A binder for this site on the DUF4440 domain-containing protein from Actinomycetes has to cover aromatic and aliphatic side chains while accommodating the charged and polar groups among them. All structures and binding changes described here are computed, and none has been checked by measurement.

Target sequence: MSDIEVTLVELEQRMLDADAAFDERFFEEYCADDFVAMGHFGIVSRQQVLDMYVKGSGNPDRRNRAHDVVVKPIGDAGAVVAYKLTSTSGDETSSWHASTVYRRTSEGWRVVLLHQTPM

Starting nanobody (VHH): QVQLVETGGGLVQPGGSLRLSCTASGFTFSDYSMNWVRQAPGKGLEWLSLIAAGTGAASYADSVKGRFTISRDNAKNTLYLQMNSLQPDDTAVYFCARAPRSRGIFSIFSADHWGQGTQVTVSS

This is the structural model for those sequences.
Amino acid sequence: MSDIEVTLVELEQRMLDADAAFDERFFEEYCADDFVAMGHFGIVSRQQVLDMYVKGSGNPDRRNRAHDVVVKPIGDAGAVVAYKLTSTSGDETSSWHASTVYRRTSEGWRVVLLHQTPM
Amino acid sequence: QVQLVETGGGLVQPGGSLRLSCTASGFTFSDYSMNWVRQAPGKGLEWLSLIAAGTGAASYADSVKGRFTISRDNAKNTLYLQMNSLQPDDTAVYFCARAPRSRGIFSIFSADHWGQGTQVTVSS
Repeated sequence: MSDIEVTLVELEQRMLDADAAFDERFFEEYCADDFVAMGHFGIVSRQQVLDMYVKGSGNPDRRNRAHDVVVKPIGDAGAVVAYKLTSTSGDETSSWHASTVYRRTSEGWRVVLLHQTPM
Repeated sequence: QVQLVETGGGLVQPGGSLRLSCTASGFTFSDYSMNWVRQAPGKGLEWLSLIAAGTGAASYADSVKGRFTISRDNAKNTLYLQMNSLQPDDTAVYFCARAPRSRGIFSIFSADHWGQGTQVTVSS
């Protein structure tokens, strides 16, 4: 596994943990200025995503895990991380297919697009 | 069985106001974040607003911020959308949608149940 793949798999898991905890600090730091999220309802802006984490509350029992992870580098400065996402809370489990687009900057990797589709 | 039923749509003149309701049954309403979503004729779905479970905090799409207000009454299992300053571009079928119980950004842009929708028409 390449250094890029190890780095981005680890960063993806950190994002999934922050999402479960509604920890907006990860998203404030790692979402690029031009970040968008996409899902069932279409495309939402960086500010809309941040607002939801600031105004919402996490569930301490929620766990997010990535499975079947594929990392596709795009030159030296881009990559896509695609995977099956499971989210558990108590006895409930939900699943998504997910992809995250990363861009490398002088300050490290940043998220530019986040897409998930419920299974 | 989970049910979501939207009411309160209708014909309104530009500049007017309308209040939509969504009555929920078959689940513990207060445990779920809820969305309003609309679909204009010939267009895709457009997310409008979310109200979080627990805190009751609200978030809005830029297209409706300042004009629409989401609220909920957990005692009545009812979600509301107050729509002010309506314009012809607001003409659409409006749906309430239940976010999956797993809360967070990944789940709130998805729905596990939808209502049948209510038509809002803004026309002179």

Numbering is sequential along each chain and follows no antibody scheme. Each step modifies the incumbent, the best design so far.

Step 1 makes the CDR3 substitution S107Q, at a serine whose backbone hydrogen-bonds to target Q116. Our model suggests that recognition is essentially unaffected, and the incumbent stays. The glutamine rests against target W96, but hydrogen bonds to target Q116, S87 and H40 disappear, so gain and losses may cancel.

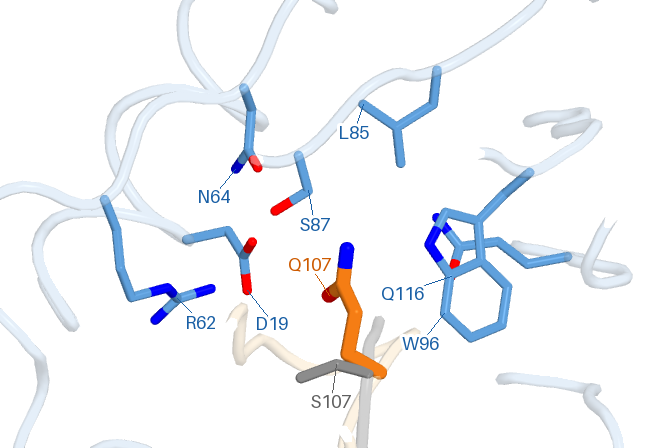
S107Q near target S87, W96 and Q116, with the old side chain gray, the new one orange and target residues blue. These views use one predicted model apiece and draw its polar contacts as dashes; the text goes by what most predictions agree on, which may be fewer bonds.

Step 2, P100L/S102N, replaces a CDR3 proline lying on target W96 and a serine hydrogen-bonded to target S87. In silico, affinity is on par with the incumbent's, and neither substitution is kept. The leucine reaches target P118 as well as W96, whereas the asparagine only grazes target N59 and R62. Added packing perhaps offsets the lost bond to S87.

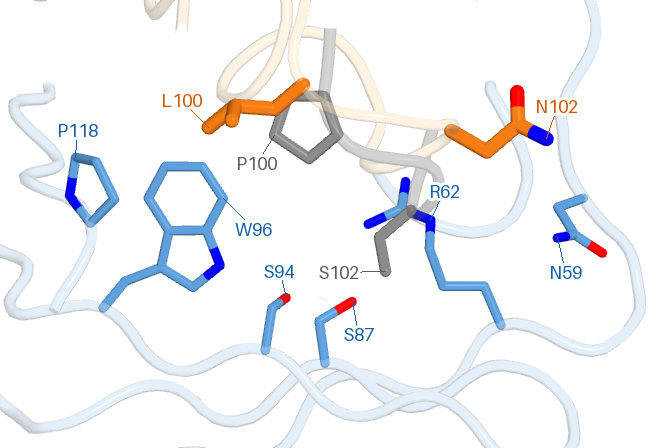
P100L/S102N with target N59, R62, S87, W96 and P118.

Step 3 is N35R/F109Y. In CDR1, N35 contacts target F41; in CDR3, F109 contacts target V44 and V49 and pairs its backbone with that of target H40. The combination is predicted to impair binding and is dropped. No reliable pose emerges, so contacts cannot explain the result or assign it to either substitution.

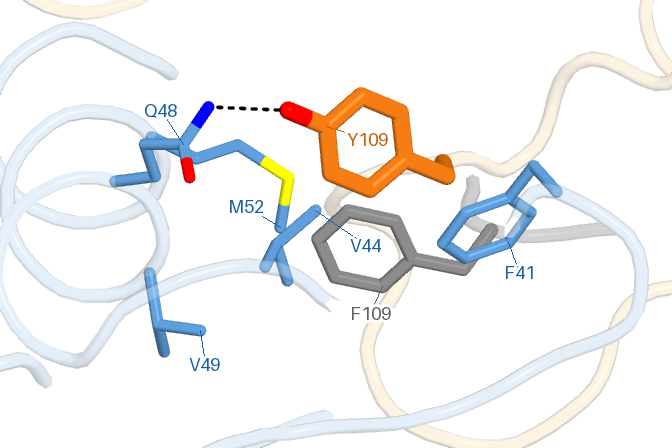
F109Y beside target F41, V44, V49 and M52.

Step 4, S102Y, changes only the serine that bonds to target S87. The prediction marks this as probably neutral, and serine remains. The tyrosine hydrogen-bonds to target D19 and lies against D19, R62, S87 and W96. These extra contacts may merely repay the cost of stripping water from a polar patch.

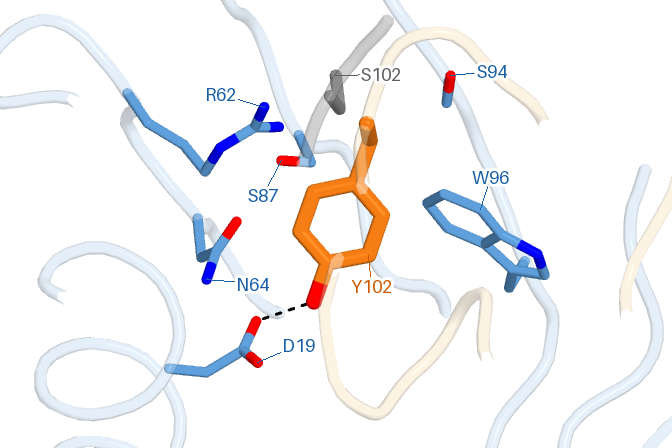
S102Y among target D19, R62, S87 and W96.

Step 5 makes A52F in CDR2, where the alanine has no persistent target contact. Set against the incumbent, the variant shows superior predicted binding and takes its place. The ring meets target F22, M52, K55 and G56, and likely helps by covering nonpolar surface beyond the reach of a methyl group.

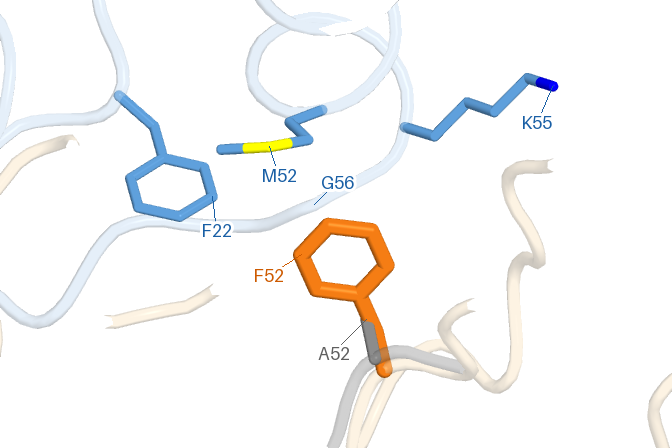
Binder A52F with target F22, M52, K55 and G56.

Step 6 introduces G104R/F106K in CDR3. The glycine backbone bonds to target R62, and the phenylalanine sits against target A37, L114 and Q116. The pair weakens modelled binding and is discarded. The complex cannot be placed with confidence. Burying a lysine charge or losing glycine's flexibility could each be costly, but neither effect is isolated.

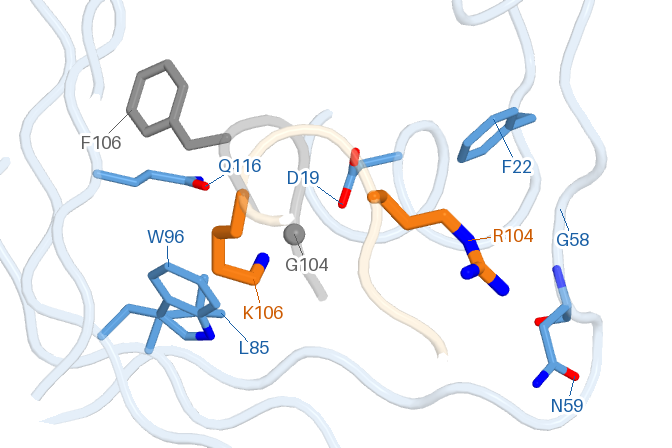
G104R/F106K near target D19, F22, L85, W96 and Q116.

Step 7, I108Y/A111S, alters CDR3 residues that touch target M52 and F41, respectively. Our model suggests little effect on recognition, so the incumbent stands. Each new side chain keeps its predecessor's partner, and the added hydroxyls apparently find no hydrogen bond to the target.

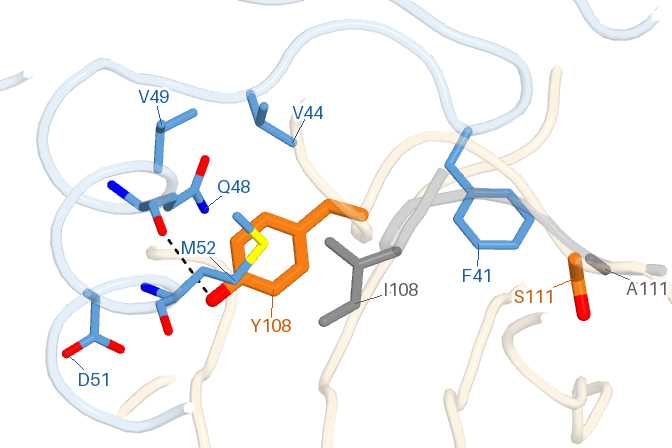
I108Y/A111S with target F41, V44 and M52.

Step 8 is S107Q/A111G. In the incumbent, the serine lies against target W96 and the alanine against target F41. Computed affinity improves, and both substitutions are carried forward. The glutamine keeps the W96 contact and hydrogen-bonds to target S87 and Q116, while the glycine scarcely reaches F41. Binder S59 also gains a hydrogen bond to target D51. S107Q alone is neutral in step 1, so glycine may let the loop settle where the amide can bond, although the background now also includes A52F.

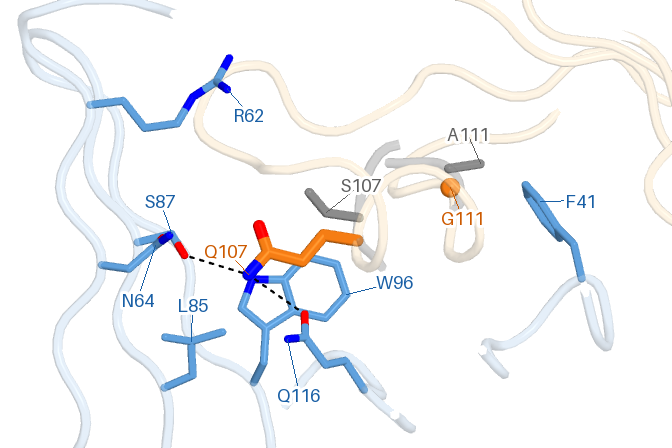
S107Q/A111G with target F41, S87, W96 and Q116.

Step 9, R103S, shortens a CDR3 arginine that leans on target W96, hydrogen-bonds to target S94 and bonds through its backbone to target R62. The change improves predicted binding and is retained. The serine merely brushes R62, and binder S102 takes over the backbone bond. Contacts do not readily explain the gain; removing a flexible, positive side chain near target R62 may contribute.

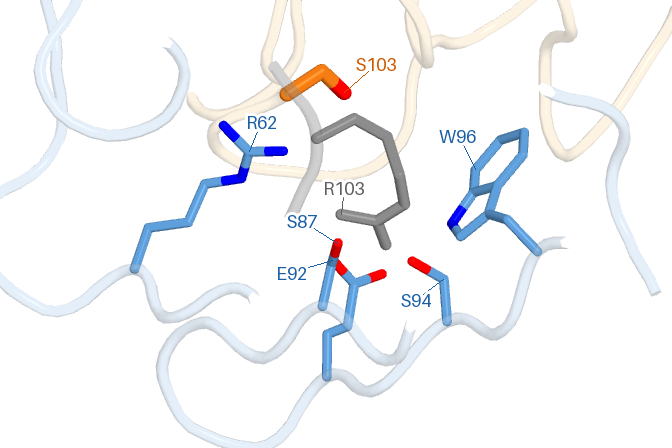
R103S near target R62, S94 and W96.

Step 10, F52M, replaces the CDR2 ring that contacts target F22, M52, K55 and G56. The variant is modelled as probably a worse binder, and phenylalanine stays. The methionine keeps these partners except K55, and hydrogen bonds to target D51 and H40 are lost elsewhere. A rigid, broad ring seems to fill this patch better than a flexible chain.

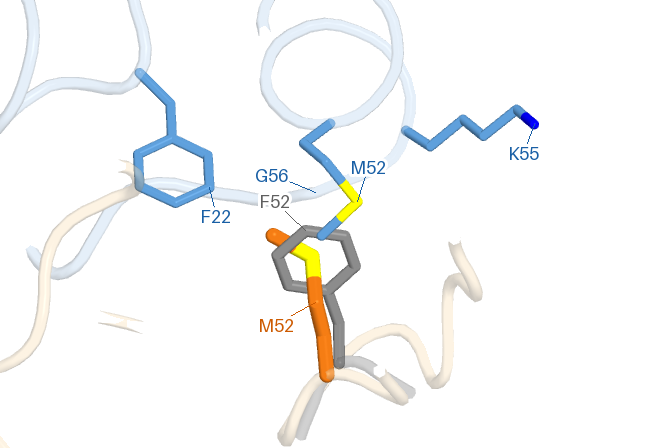
Binder F52M with target F22, M52, K55 and G56.

Step 11, G104A/G111A, adds a methyl to each of two glycines, the first lightly touching target D19, F22 and R62, the second target F41. Compared with the incumbent's, predicted binding is inferior, so both glycines remain. Binder A111 regains packing with F41, but A104 only skims D19, and CDR2 loses contacts with target F22 and G56. The methyls may shift how the nanobody sits, though their separate effects are unknown.

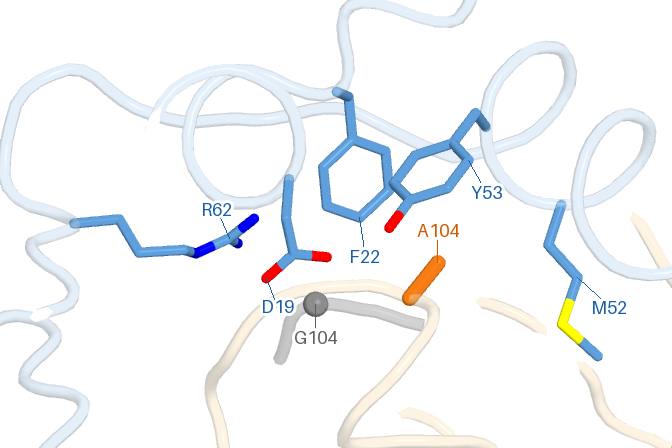
G104A near target D19, F22 and R62.

Step 12 is F109L. The phenylalanine now contacts target F41, V44 and M52, and its backbone pairs with those of target H40 and F41. The substitution strengthens computed binding and joins the incumbent. Leucine preserves the backbone bonds while packing only against V44. The smaller side chain plausibly allows that pairing with less crowding.

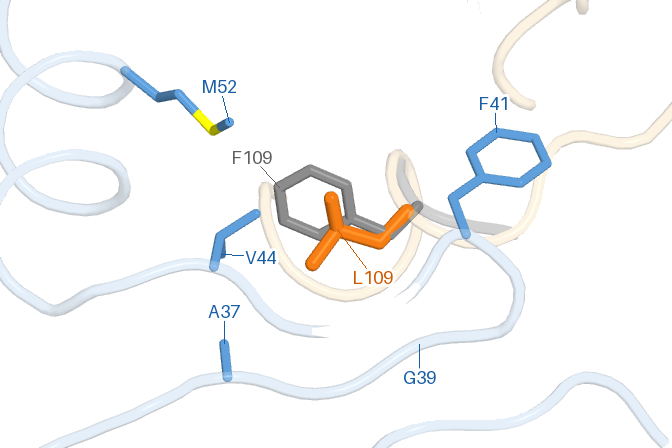
F109L beside target F41, V44 and M52.

Step 13, S110F/G111M, enlarges a CDR3 serine resting on target W96 and P118 and the glycine grazing target F41. Our model suggests that this severely hinders recognition, and the pair is rejected. The new residues contact the same partners, but binder N35, V37 and A97 all lose target F41. Added bulk from either or both probably displaces that ring from its seat on the nanobody.

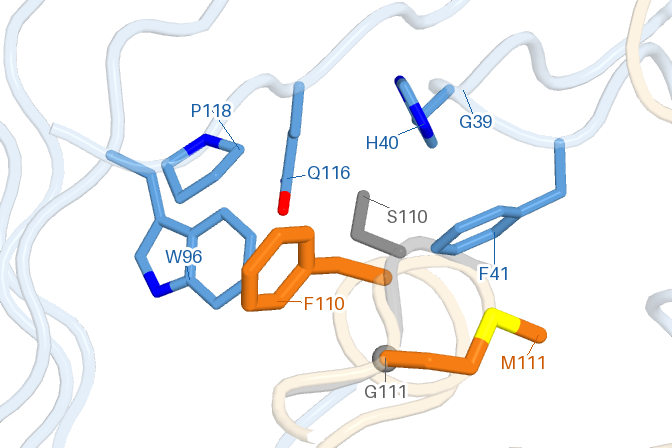
S110F/G111M with target H40, F41, W96 and P118.

Step 14, L109K, replaces the leucine that touches target V44 and pairs with the backbone of target H40 and F41. In silico, affinity falls sharply, and leucine is kept. The lysine lies along target F41, V44 and M52, but its backbone bonds are gone, as is the one from framework W47 to target F41. A charge in these nonpolar surroundings likely disrupts the pairing.

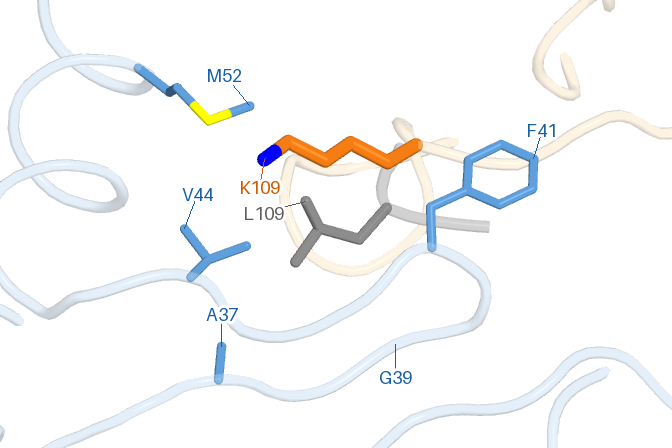
L109K beside target F41, V44 and M52.

Step 15, L109W, exchanges the same leucine, with its V44 contact and backbone pairing, for tryptophan. This is expected to impair binding, and the incumbent is unchanged. The indole contacts target F41, V44 and M52, but the backbone bonds are lost. Tryptophan is probably too large to let the main chains approach.

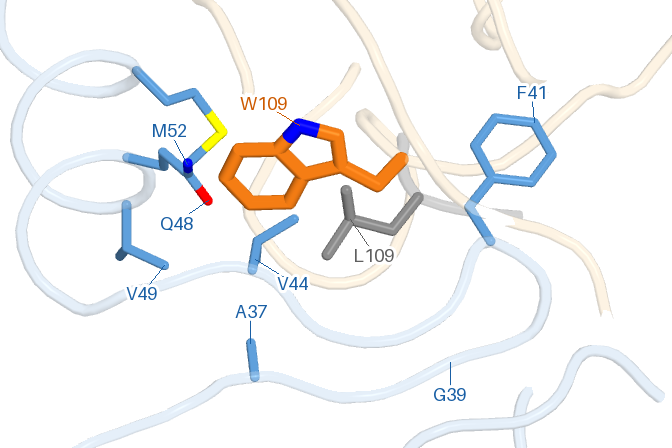
L109W among target F41, V44, Q48, V49 and M52.

The best design of the series is that of step 12, A52F/R103S/S107Q/F109L/A111G. Its predicted binding is far better than that of the start, and its interface is modelled with confidence.

Final sequence: QVQLVETGGGLVQPGGSLRLSCTASGFTFSDYSMNWVRQAPGKGLEWLSLIFAGTGAASYADSVKGRFTISRDNAKNTLYLQMNSLQPDDTAVYFCARAPRSSGIFQILSGDHWGQGTQVTVSS

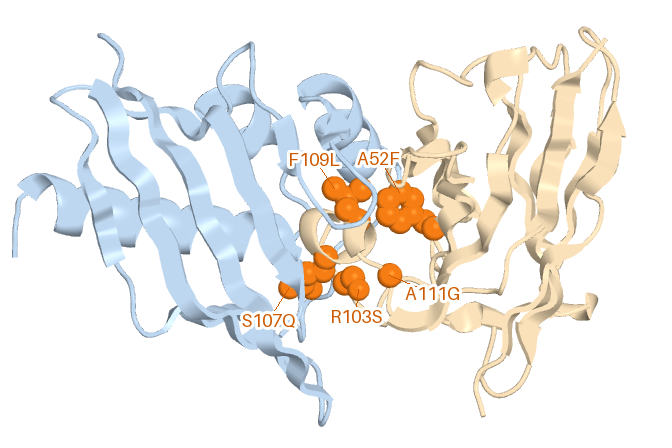
The whole final complex, with the target pale blue, the binder pale orange and side chains that differ from the start as orange spheres.

The predictions favor a binder that cradles target F41 among its own N35, V37, L45, W47, A97 and W114, and pairs its CDR3 backbone with target H40 and F41. Binder position 109 supports this pairing best with a medium aliphatic side chain. Position 52 favors an aromatic ring against target F22, M52, K55 and G56, while binder F106 occupies a largely hydrophobic pocket that includes target F27, F35, Y53 and L114. Glutamine at 107, together with glycine at 111, suits the patch around target S87 and Q116, and serine outranks arginine at 103. The models disfavor lysine or tryptophan at 109 and, on the evidence of paired substitutions only, added bulk at 104, 110 and 111 or positive charge at 35, 104 and 106. Larger side chains appear to help where they reach uncovered surface without disturbing the seat of target F41 or the backbone bonds beside it.